# Single edits to a nanobody against a Methanobrevibacter DUF4325 protein

The target is a DUF4325 domain-containing protein from Methanobrevibacter: MSEYEIILEDAYSKKLGMGPTAKKIFQEINNRPRAILNFKNIEFMSRSFAQEYVFQKHNCNTKITEVNMSESIKQLLNIVSEDFEKTCLR

The starting binder is a nanobody: QVQLVETGGGLVQPGGSLRLSCAASGFKFASRPMGWARQVPGKGLEWVSYIGSNGDTYYQSSVKGRFTISRDNAKSTVYLQMNSLKPEDTAVYYCARGPPWNSEDLRLSDFKYWGQGTQVTVSS

Folding the sequences together gives this model.
Amino acid sequence: MSEYEIILEDAYSKKLGMGPTAKKIFQEINNRPRAILNFKNIEFMSRSFAQEYVFQKHNCNTKITEVNMSESIKQLLNIVSEDFEKTCLR
Amino acid sequence: QVQLVETGGGLVQPGGSLRLSCAASGFKFASRPMGWARQVPGKGLEWVSYIGSNGDTYYQSSVKGRFTISRDNAKSTVYLQMNSLKPEDTAVYYCARGPPWNSEDLRLSDFKYWGQGTQVTVSS
């Protein structure tokens, strides 16, 4: 079974700055069983993008694998994901 | 607060089996990869197996075919079924909570929360 892969730099930008961009990524993959999101060369992710990304991923049935994330991207996703989980546990 | 509690360790003869359990609390268990690592005497900490929130499983080559990782999201528990145990499997086994992403190349540094460990000893 072939994997559907989005190389985020090629499809969008080195800088993921806006929540609507995250929403568009998930609109692209939502009818697929699996997707690889490739963060190669992504230099920046805004908090608004990260918040929307985490929200969309929680509500998405696609099996997602993230690859090639920088340490700064990983750190931001960790923070935003922890905040999201705290809100959902209320 | 994240809590991970391992059980199921013990002394077993070579060729035997053990099933480790890790009860998790304080987070959305179903959204996180979970894993097992071990500290073999005289060696560093090494990965044994992990299971993604997407259900994909990964094994160190030395345990593939003998060990099976699984998860029960309703019980917030991850398991490690260890069959055909060898003396070299003797170690302290640790349960760990993964990051909020799934990757086939997760590293020990990607796991921030760890249990206290359970001793597995394989000897006659």
């Amino acid at each position: 079974m072939s994997e559907y892969e989005i190389i985020l730099e090629d499809a969008y930008s080195k800088k993921l700055g806006m929540g609507p961009t995250a929403k568009k990524i998930f609109q692209e993959i939502n009818n697929r069983p699996r997707a690889i999101l490739n963060f190669k060369n992504i230099e920046f992710m805004s908090r608004s993008f990260a918040q929307e990304y985490v929200f969309q991923k929680h509500n998405c049935n696609t099996k997602i694998t993230e690859v090639n994330m920088s340490e700064s991207i990983k750190q931001l996703l960790n923070i935003v994901s922890e905040d999201f989980e705290k809100t959902c546990l209320r | 607060q994240v809590q991970l509690v391992e059980t199921g360790g013990g002394l077993v003869q070579p060729g035997g089996s053990l099933r480790l359990s890790c009860a998790a609390s304080g987070f959305k268990f179903a959204s996180r990869p979970m894993g097992w690592a071990r500290q073999v005497p005289g060696k560093g900490l090494e990965w044994v197996s992990y299971i993604g929130s997407n259900g994909d499983t990964y094994y160190q080559s030395s345990v593939k075919g003998r060990f099976t990782i699984s998860r029960d999201n309703a019980k917030s528990t991850v398991y490690l079924q260890m069959n055909s145990l060898k003396p070299e499997d003797t170690a302290v086994y640790y349960c760990a909570r993964g990051p909020p992403w799934n990757s086939e190349d997760l590293r020990l540094s990607d796991f921030k929360y760890w249990g206290q460990g359970t001793q597995v000893t394989v000897s006659s």

The site spans target helices, which carry Lys57, His58 and residues from Glu71 to Leu89, and strands, which carry Arg34 and Lys63 to Val67. The nanobody's CDR1 loop lies by the target's acidic Glu82 and Glu85, CDR2 meets the strands, and CDR3 reaches both strand and helix. Residues are numbered sequentially along each chain, not by an antibody scheme. All structures and binding outcomes here are computed predictions, not measurements.

## Ala30Arg

What happens when Ala30 in CDR1, which has no lasting contact with the target, becomes arginine?

Predicted affinity stays about the same, and the starting design is kept. Arg30 forms a hydrogen bond to the backbone of target His58, but this may only just repay the cost of holding a long, flexible side chain still.

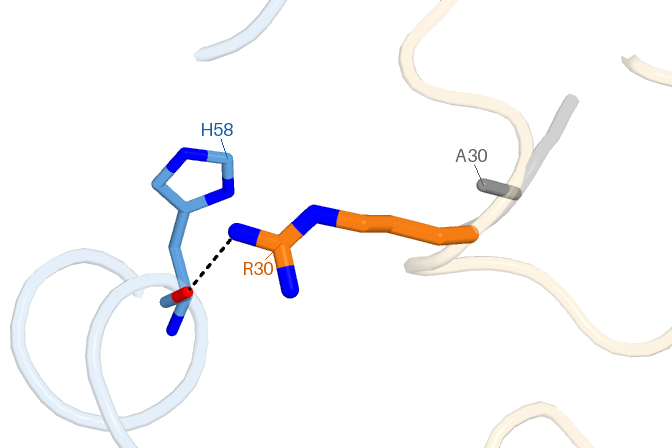
Ala30Arg beside target His58, with the old side chain in gray, the new one in orange and the target in blue. Only one of the repeated predictions is pictured each time, with dashes for its possible hydrogen bonds; the discussion ignores those that don't recur across predictions.

## Asn102Arg

Asn102 in CDR3 hydrogen-bonds to the backbone of target Ile64 and uses its own backbone to bond with target Glu66. Can arginine take its place?

The variant is predicted to bind far more weakly, and it cannot be placed reliably on the target. A short amide probably suits this close approach to the strand, where arginine's bulk could disrupt the backbone pairing.

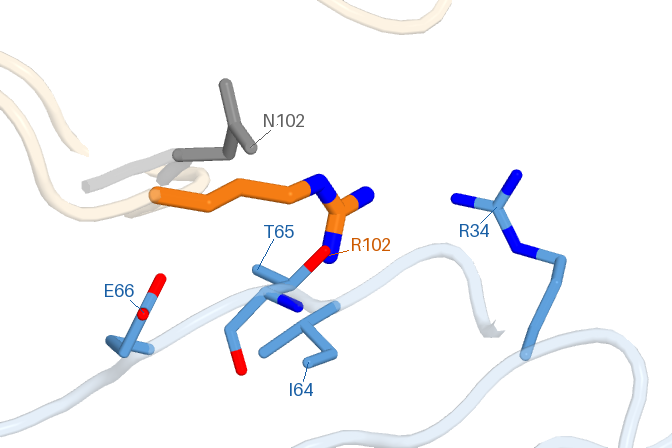
Asn102Arg laid onto the earlier design's pose, with target Arg34, Ile64, Thr65 and Glu66.

## Asp110Glu

Asp110 in CDR3 has no regular partner on the target. Does lengthening it by one carbon matter?

Predicted affinity rises, and this becomes the best design so far. Glu110 forms a salt bridge with target Lys74, although it also lies near the like-charged target Glu71. The extra reach seems to bring an attraction that outweighs the repulsion.

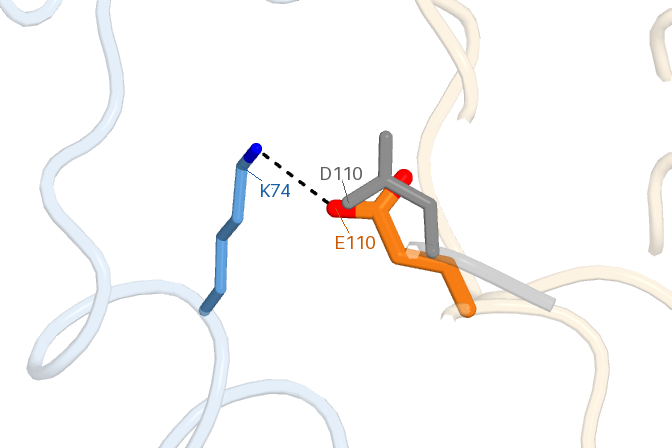
Asp110Glu with target Lys74.

## Ala30Arg with Glu110 in place

Binder Ala30 still makes no steady contact. How does arginine fare there in the design carrying Glu110?

There is little change in predicted affinity, so alanine stays. Arg30 now hydrogen-bonds to both the backbone and the side chain of target His58, bonds that may be worth little more than those to the water they replace.

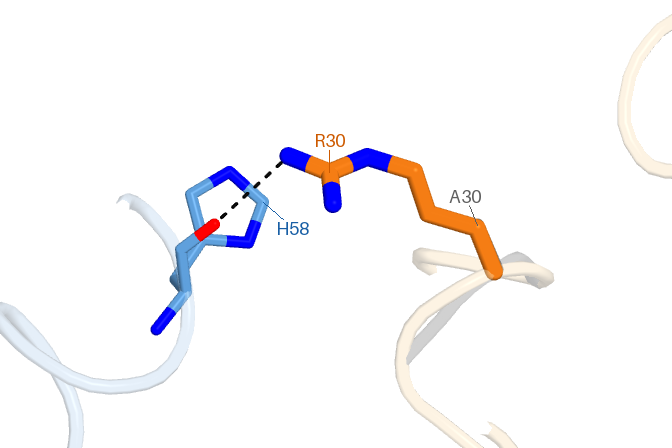
Ala30Arg with target His58.

## Glu110Gln

Binder Glu110 pairs with target Lys74 and sits close to target Glu71. What if it becomes glutamine, similar in size but neutral?

Predicted affinity falls, and Glu110 is retained. Gln110 only grazes target Lys74. Together with the aspartate result, this suggests that the position needs both a negative charge and the length to deliver it.

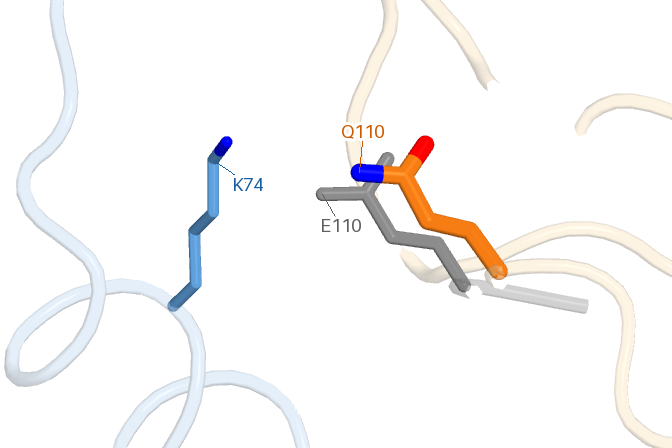
Glu110Gln with target Lys74.

## Arg107Glu

In the best design so far, Arg107 in CDR3 forms a salt bridge with target Glu71 and lies near the like-charged target Lys74. What does reversing its charge do?

This variant is predicted to bind more weakly and is set aside. Glu107 finds no lasting partner, not even the target lysine. Losing the bridge to Glu71 is the likely cost.

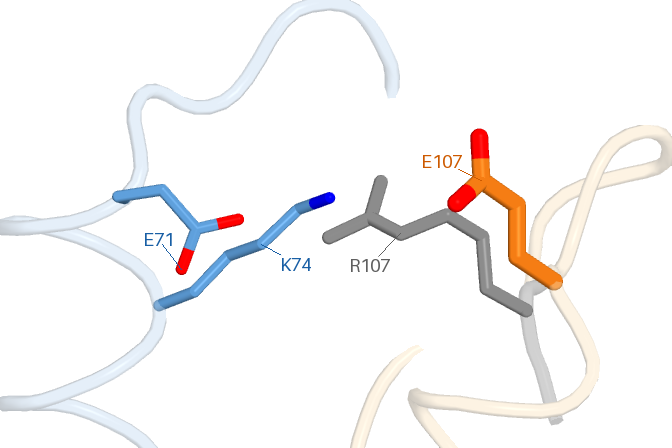
Arg107Glu with target Glu71 and Lys74.

## Asp56Gln

Asp56 in CDR2 makes a salt bridge with target Arg34. How does glutamine compare?

Predicted affinity falls, so Asp56 stays. Gln56 merely brushes target Thr65, while elsewhere binder Tyr113 gains a hydrogen bond to target Glu82. Neither contact appears to make up for the missing charge pair.

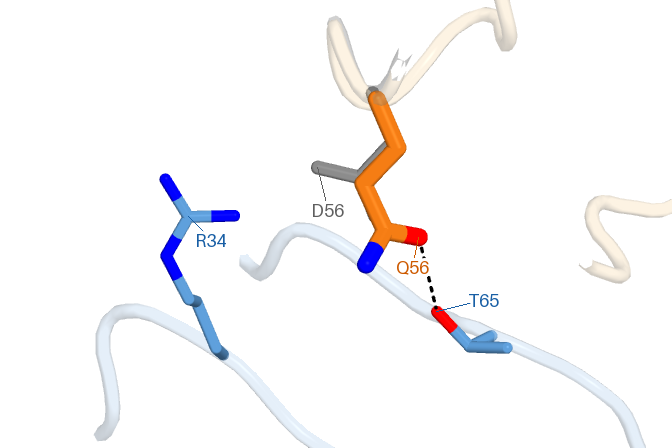
Asp56Gln with target Arg34 and Thr65.

## Pro100Gln

Pro100 in CDR3 rests against Asn78 and Ser81 on a target helix. What follows from swapping it for glutamine?

Predicted affinity falls sharply, leaving no trustworthy bound arrangement, and proline is kept. Its compact ring probably both fits against the helix and restrains the loop, two jobs for which a flexible glutamine is poorly suited.

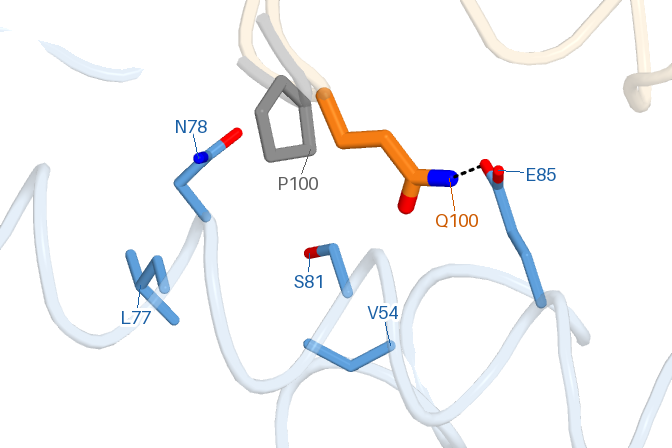
Pro100Gln with target Val54, Leu77, Asn78, Ser81 and Glu85.

## Lys112Gln

Lys112 in CDR3 does not consistently touch the target. Does replacing it with neutral glutamine have an effect?

The variant is predicted to bind about as tightly, and the edit is not carried forward. Gln112 lightly touches target Asn78, and binder Arg97 loses a salt bridge to target Glu85. The charge at position 112 seems to matter little.

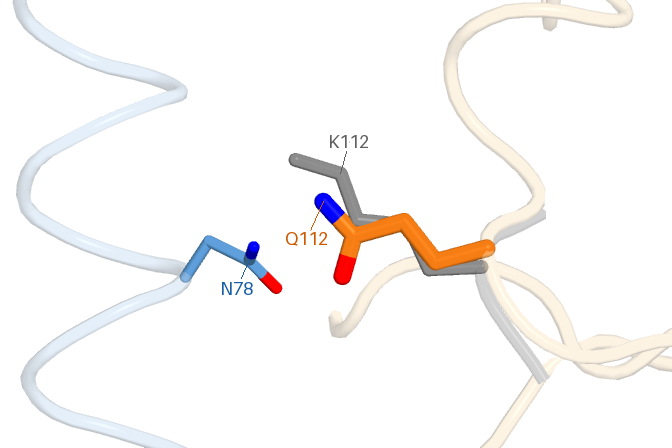
Lys112Gln with target Asn78.

## Arg32Ser

Arg32 in CDR1 forms salt bridges with target Glu82 and Glu85. What happens with a small serine there?

The nanobody is predicted to bind more weakly, so Arg32 remains. Ser32 makes no stable contact, and binder Arg97 also loses its bridge to target Glu82. This acidic patch appears to call for a long, positive side chain at position 32.

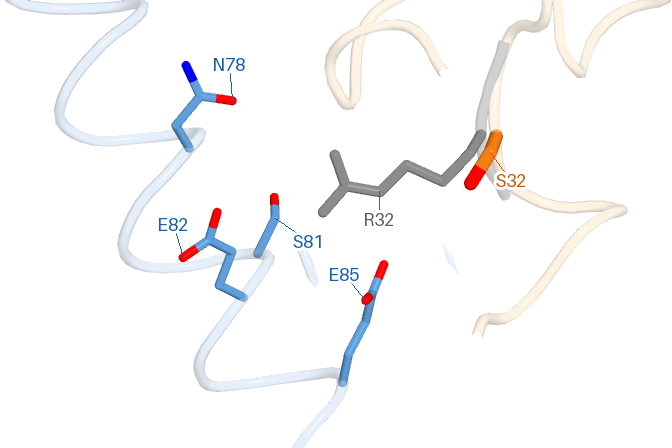
Arg32Ser with target Asn78, Ser81, Glu82 and Glu85.

## Trp101His

Trp101 in CDR3 nestles among target Glu66, Met69, Lys74, Leu77 and Asn78. Can histidine, another aromatic residue, stand in?

Predicted affinity falls steeply, and the edit is dropped. No dependable complex emerges, so the new contacts are unknown. The smaller, more polar ring probably cannot cover the surface that tryptophan spans between strand and helix.

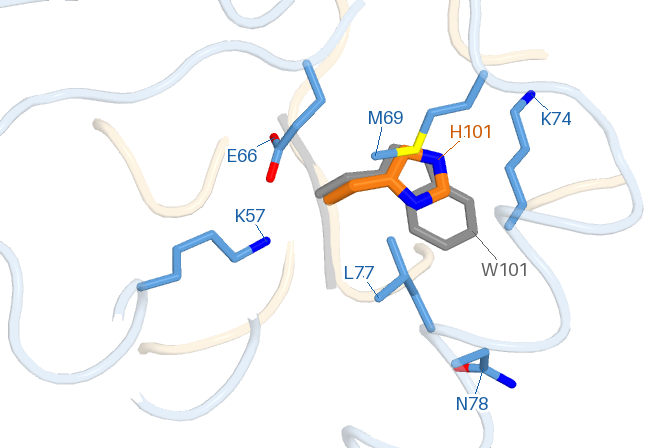
Trp101His with target Lys57, Glu66, Met69, Lys74, Leu77 and Asn78.

## Trp101Ile

Binder Trp101 counts the hydrophobic target residues Met69 and Leu77 among its neighbors. Would isoleucine suit them?

This variant is predicted to bind far more weakly, with its position on the target again uncertain, and tryptophan stays. Hydrophobicity alone seems insufficient: both replacements point to a need for the broad, flat indole ring.

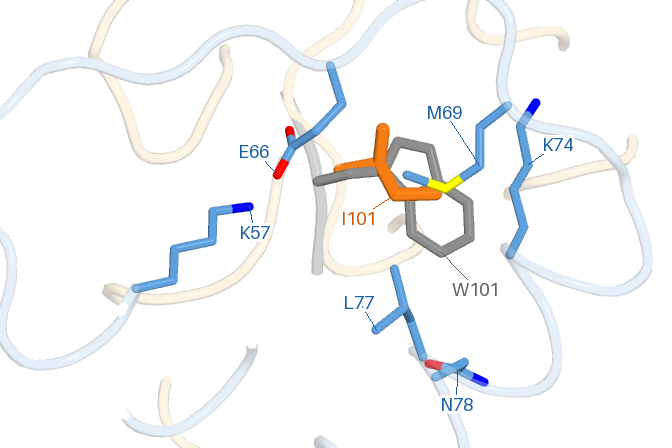
Trp101Ile with target Lys57, Glu66, Met69, Lys74, Leu77 and Asn78.

## Glu104Pro

Glu104 in CDR3 has no persistent contact with the target. What does proline do here?

The variant is predicted to bind more tightly, so Pro104 joins Glu110 in the best design so far. The proline lies against target Val67. Elsewhere, target Glu85 gains a hydrogen bond from binder Ser31 and loses its bridge to binder Arg97. The new nonpolar contact, a stiffer loop or both could explain the gain.

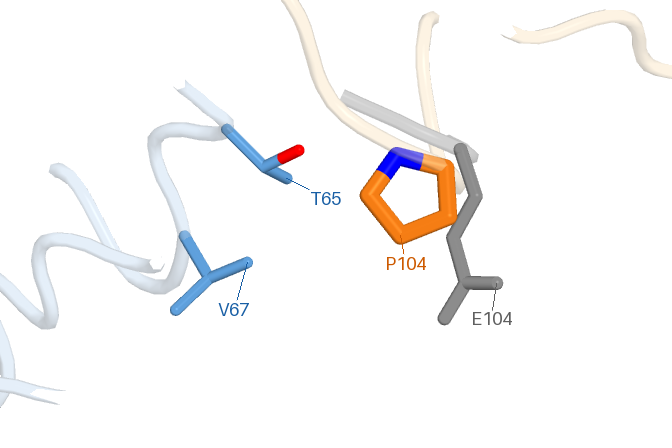
Glu104Pro with target Thr65 and Val67.

## Ala30Arg with Pro104 and Glu110 in place

With Glu104Pro+Asp110Glu carried forward, binder Ala30 still lacks a steady partner. What does arginine bring in this setting?

Predicted affinity holds roughly level, and alanine is kept. Arg30 only skims target His58, and binder Ser31 loses its hydrogen bond to target Glu85. In each background tried, reaching His58 from here brings no clear benefit.

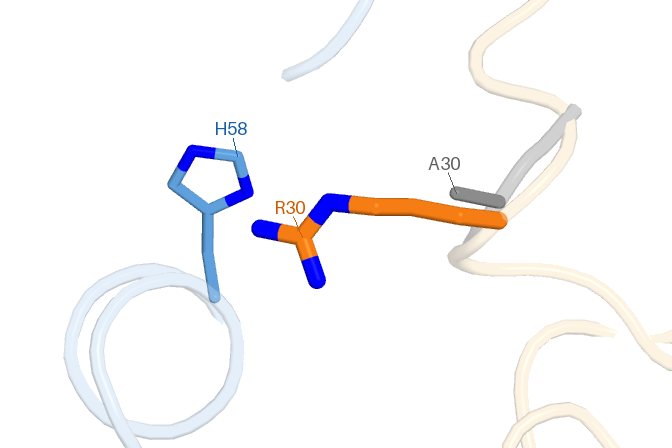
Ala30Arg next to target His58.

## Pro99Leu

Pro99 in CDR3 makes only glancing contact with target Asn78. How does the larger leucine fare?

A large fall in predicted affinity follows, with no well-defined complex, and Pro99 stays. So slight a contact does not explain the result. The proline may instead shape the loop that presents binder Pro100, Trp101 and Asn102.

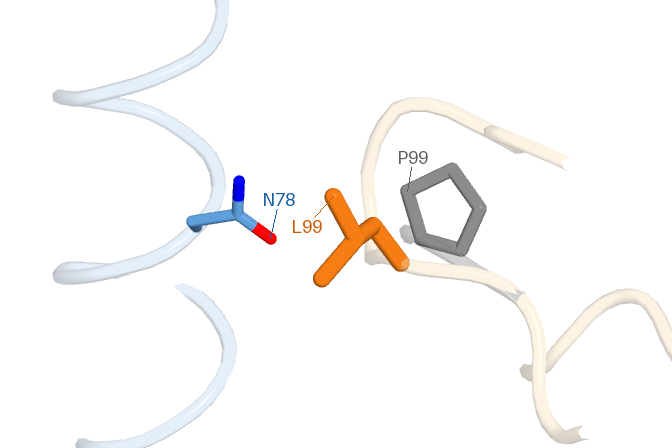
Pro99Leu laid onto the earlier design's pose, with target Asn78.

## Lys28Ile

In the best design so far, Lys28 in CDR1 just brushes target His58 and Glu85. What if it becomes isoleucine?

Predicted affinity rises, and Ile28 is carried forward. It settles against target His58, Phe84, Glu85 and Cys88, and its backbone hydrogen-bonds to Glu85. That glutamate also regains its bridge to binder Arg97 and loses its bond to binder Ser31. A branched hydrocarbon probably suits this partly nonpolar patch better than a charged lysine does.

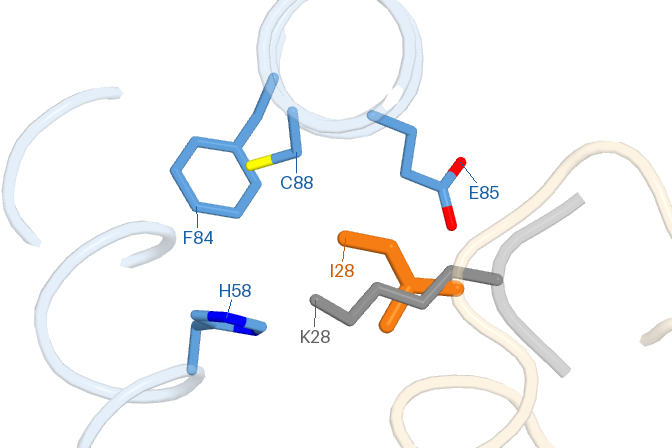
Lys28Ile with target His58, Phe84, Glu85 and Cys88.

## Asn54Glu

Asn54 in CDR2 leans on target Lys63 and hydrogen-bonds to target Thr65 and the backbone of Ile64. What does glutamate do beside that lysine?

The variant is predicted to bind much more weakly and is discarded. Glu54 still touches Lys63, but forms no salt bridge and loses the hydrogen bonds. Binder Asp56 also loses its bridge to target Arg34, and binder Asn102 its bond to target Ile64. Longer and unable to donate a hydrogen bond, the glutamate side chain likely unsettles the network along the strands.

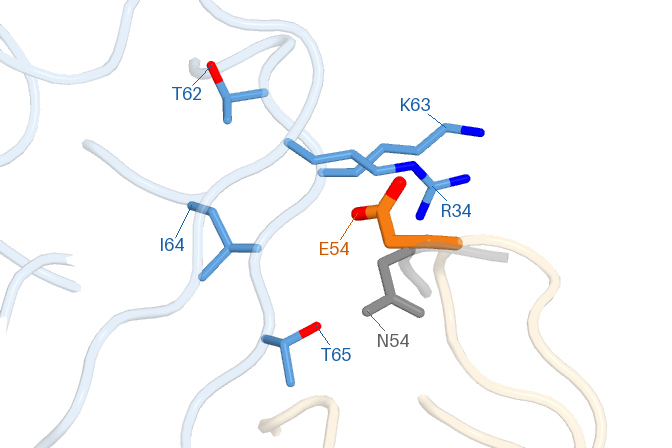
Asn54Glu with target Arg34, Thr62, Lys63, Ile64 and Thr65.

## Arg97Lys

Arg97 in CDR3 forms salt bridges with target Glu82 and Glu85. Is lysine equivalent?

Predicted affinity is essentially unchanged, and Arg97 is retained. Lys97 bridges only to Glu85. Target Glu82 also loses its bridge to binder Arg32 but gains a hydrogen bond from binder Tyr113, while binder Ile28 loses its backbone bond to Glu85. The preserved charge and the new bond may offset these losses.

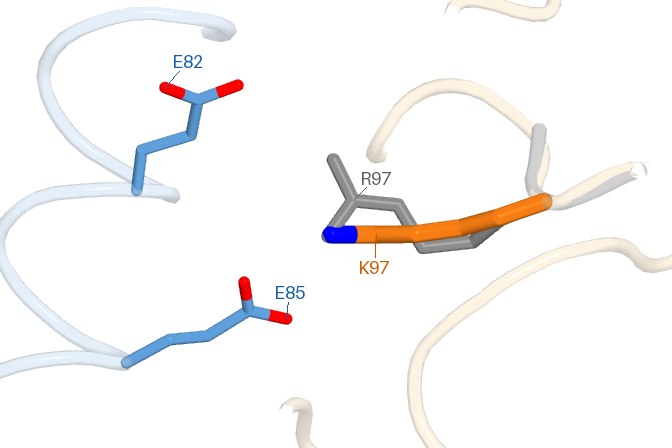
Arg97Lys with target Glu82 and Glu85.

## Ile28Asn

Binder Ile28 sits against target His58, Phe84, Glu85 and Cys88. What happens with asparagine, close in size but polar?

Predicted affinity falls, so isoleucine stays. Asn28 lies against target Glu85 and Leu89, giving up the other contacts and the backbone hydrogen bond, although binder Ser31 regains its bond to Glu85. As with lysine, a polar side chain seems a poorer match for the patch around target Phe84.

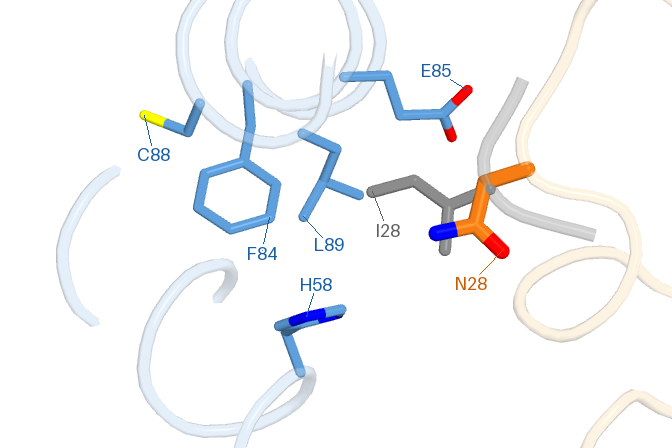
Ile28Asn with target His58, Phe84, Glu85, Cys88 and Leu89.

## Lys28Ile+Glu104Pro+Asp110Glu

The best design overall combines these edits and is predicted to bind far more tightly than the start, with a confidently modelled interface.

Its sequence is: QVQLVETGGGLVQPGGSLRLSCAASGFIFASRPMGWARQVPGKGLEWVSYIGSNGDTYYQSSVKGRFTISRDNAKSTVYLQMNSLKPEDTAVYYCARGPPWNSPDLRLSEFKYWGQGTQVTVSS

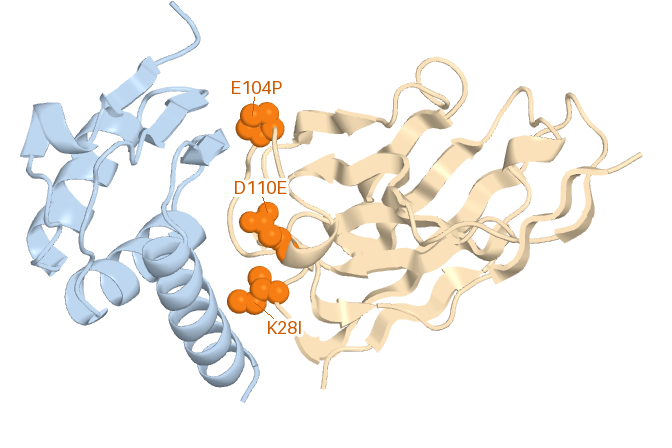
The whole final complex, with the target in pale blue, the binder in pale orange and the side chains of Lys28Ile+Glu104Pro+Asp110Glu as orange spheres.

## What does this target want from a binder?

The predictions favor an intact CDR3 core of Pro99, Pro100, Trp101 and Asn102: prolines that probably set the loop's shape, a large aromatic ring between strand and helix, and a short amide bonding to the target's backbone. Asn54 in CDR2 supplies another such amide. Every replacement tried at these positions sharply lowers predicted affinity.

Around that core, they favor complementary charges with enough reach. Binder Arg32 and either arginine or lysine at position 97 face the target's Glu82 and Glu85 patch. Binder Asp56, Arg107 and Glu110 pair with target Arg34, Glu71 and Lys74, respectively. Nonpolar side chains are preferred at binder position 28, where isoleucine meets target Phe84 and Cys88, and at 104, where proline meets target Val67.

The predictions argue against shrinking the tryptophan, replacing the core prolines, exchanging the asparagines for longer charged residues, removing or reversing paired charges, and putting a polar side chain at position 28. Arginine at 30 and glutamine at 112 make little difference, so an added contact does not by itself mean tighter predicted binding.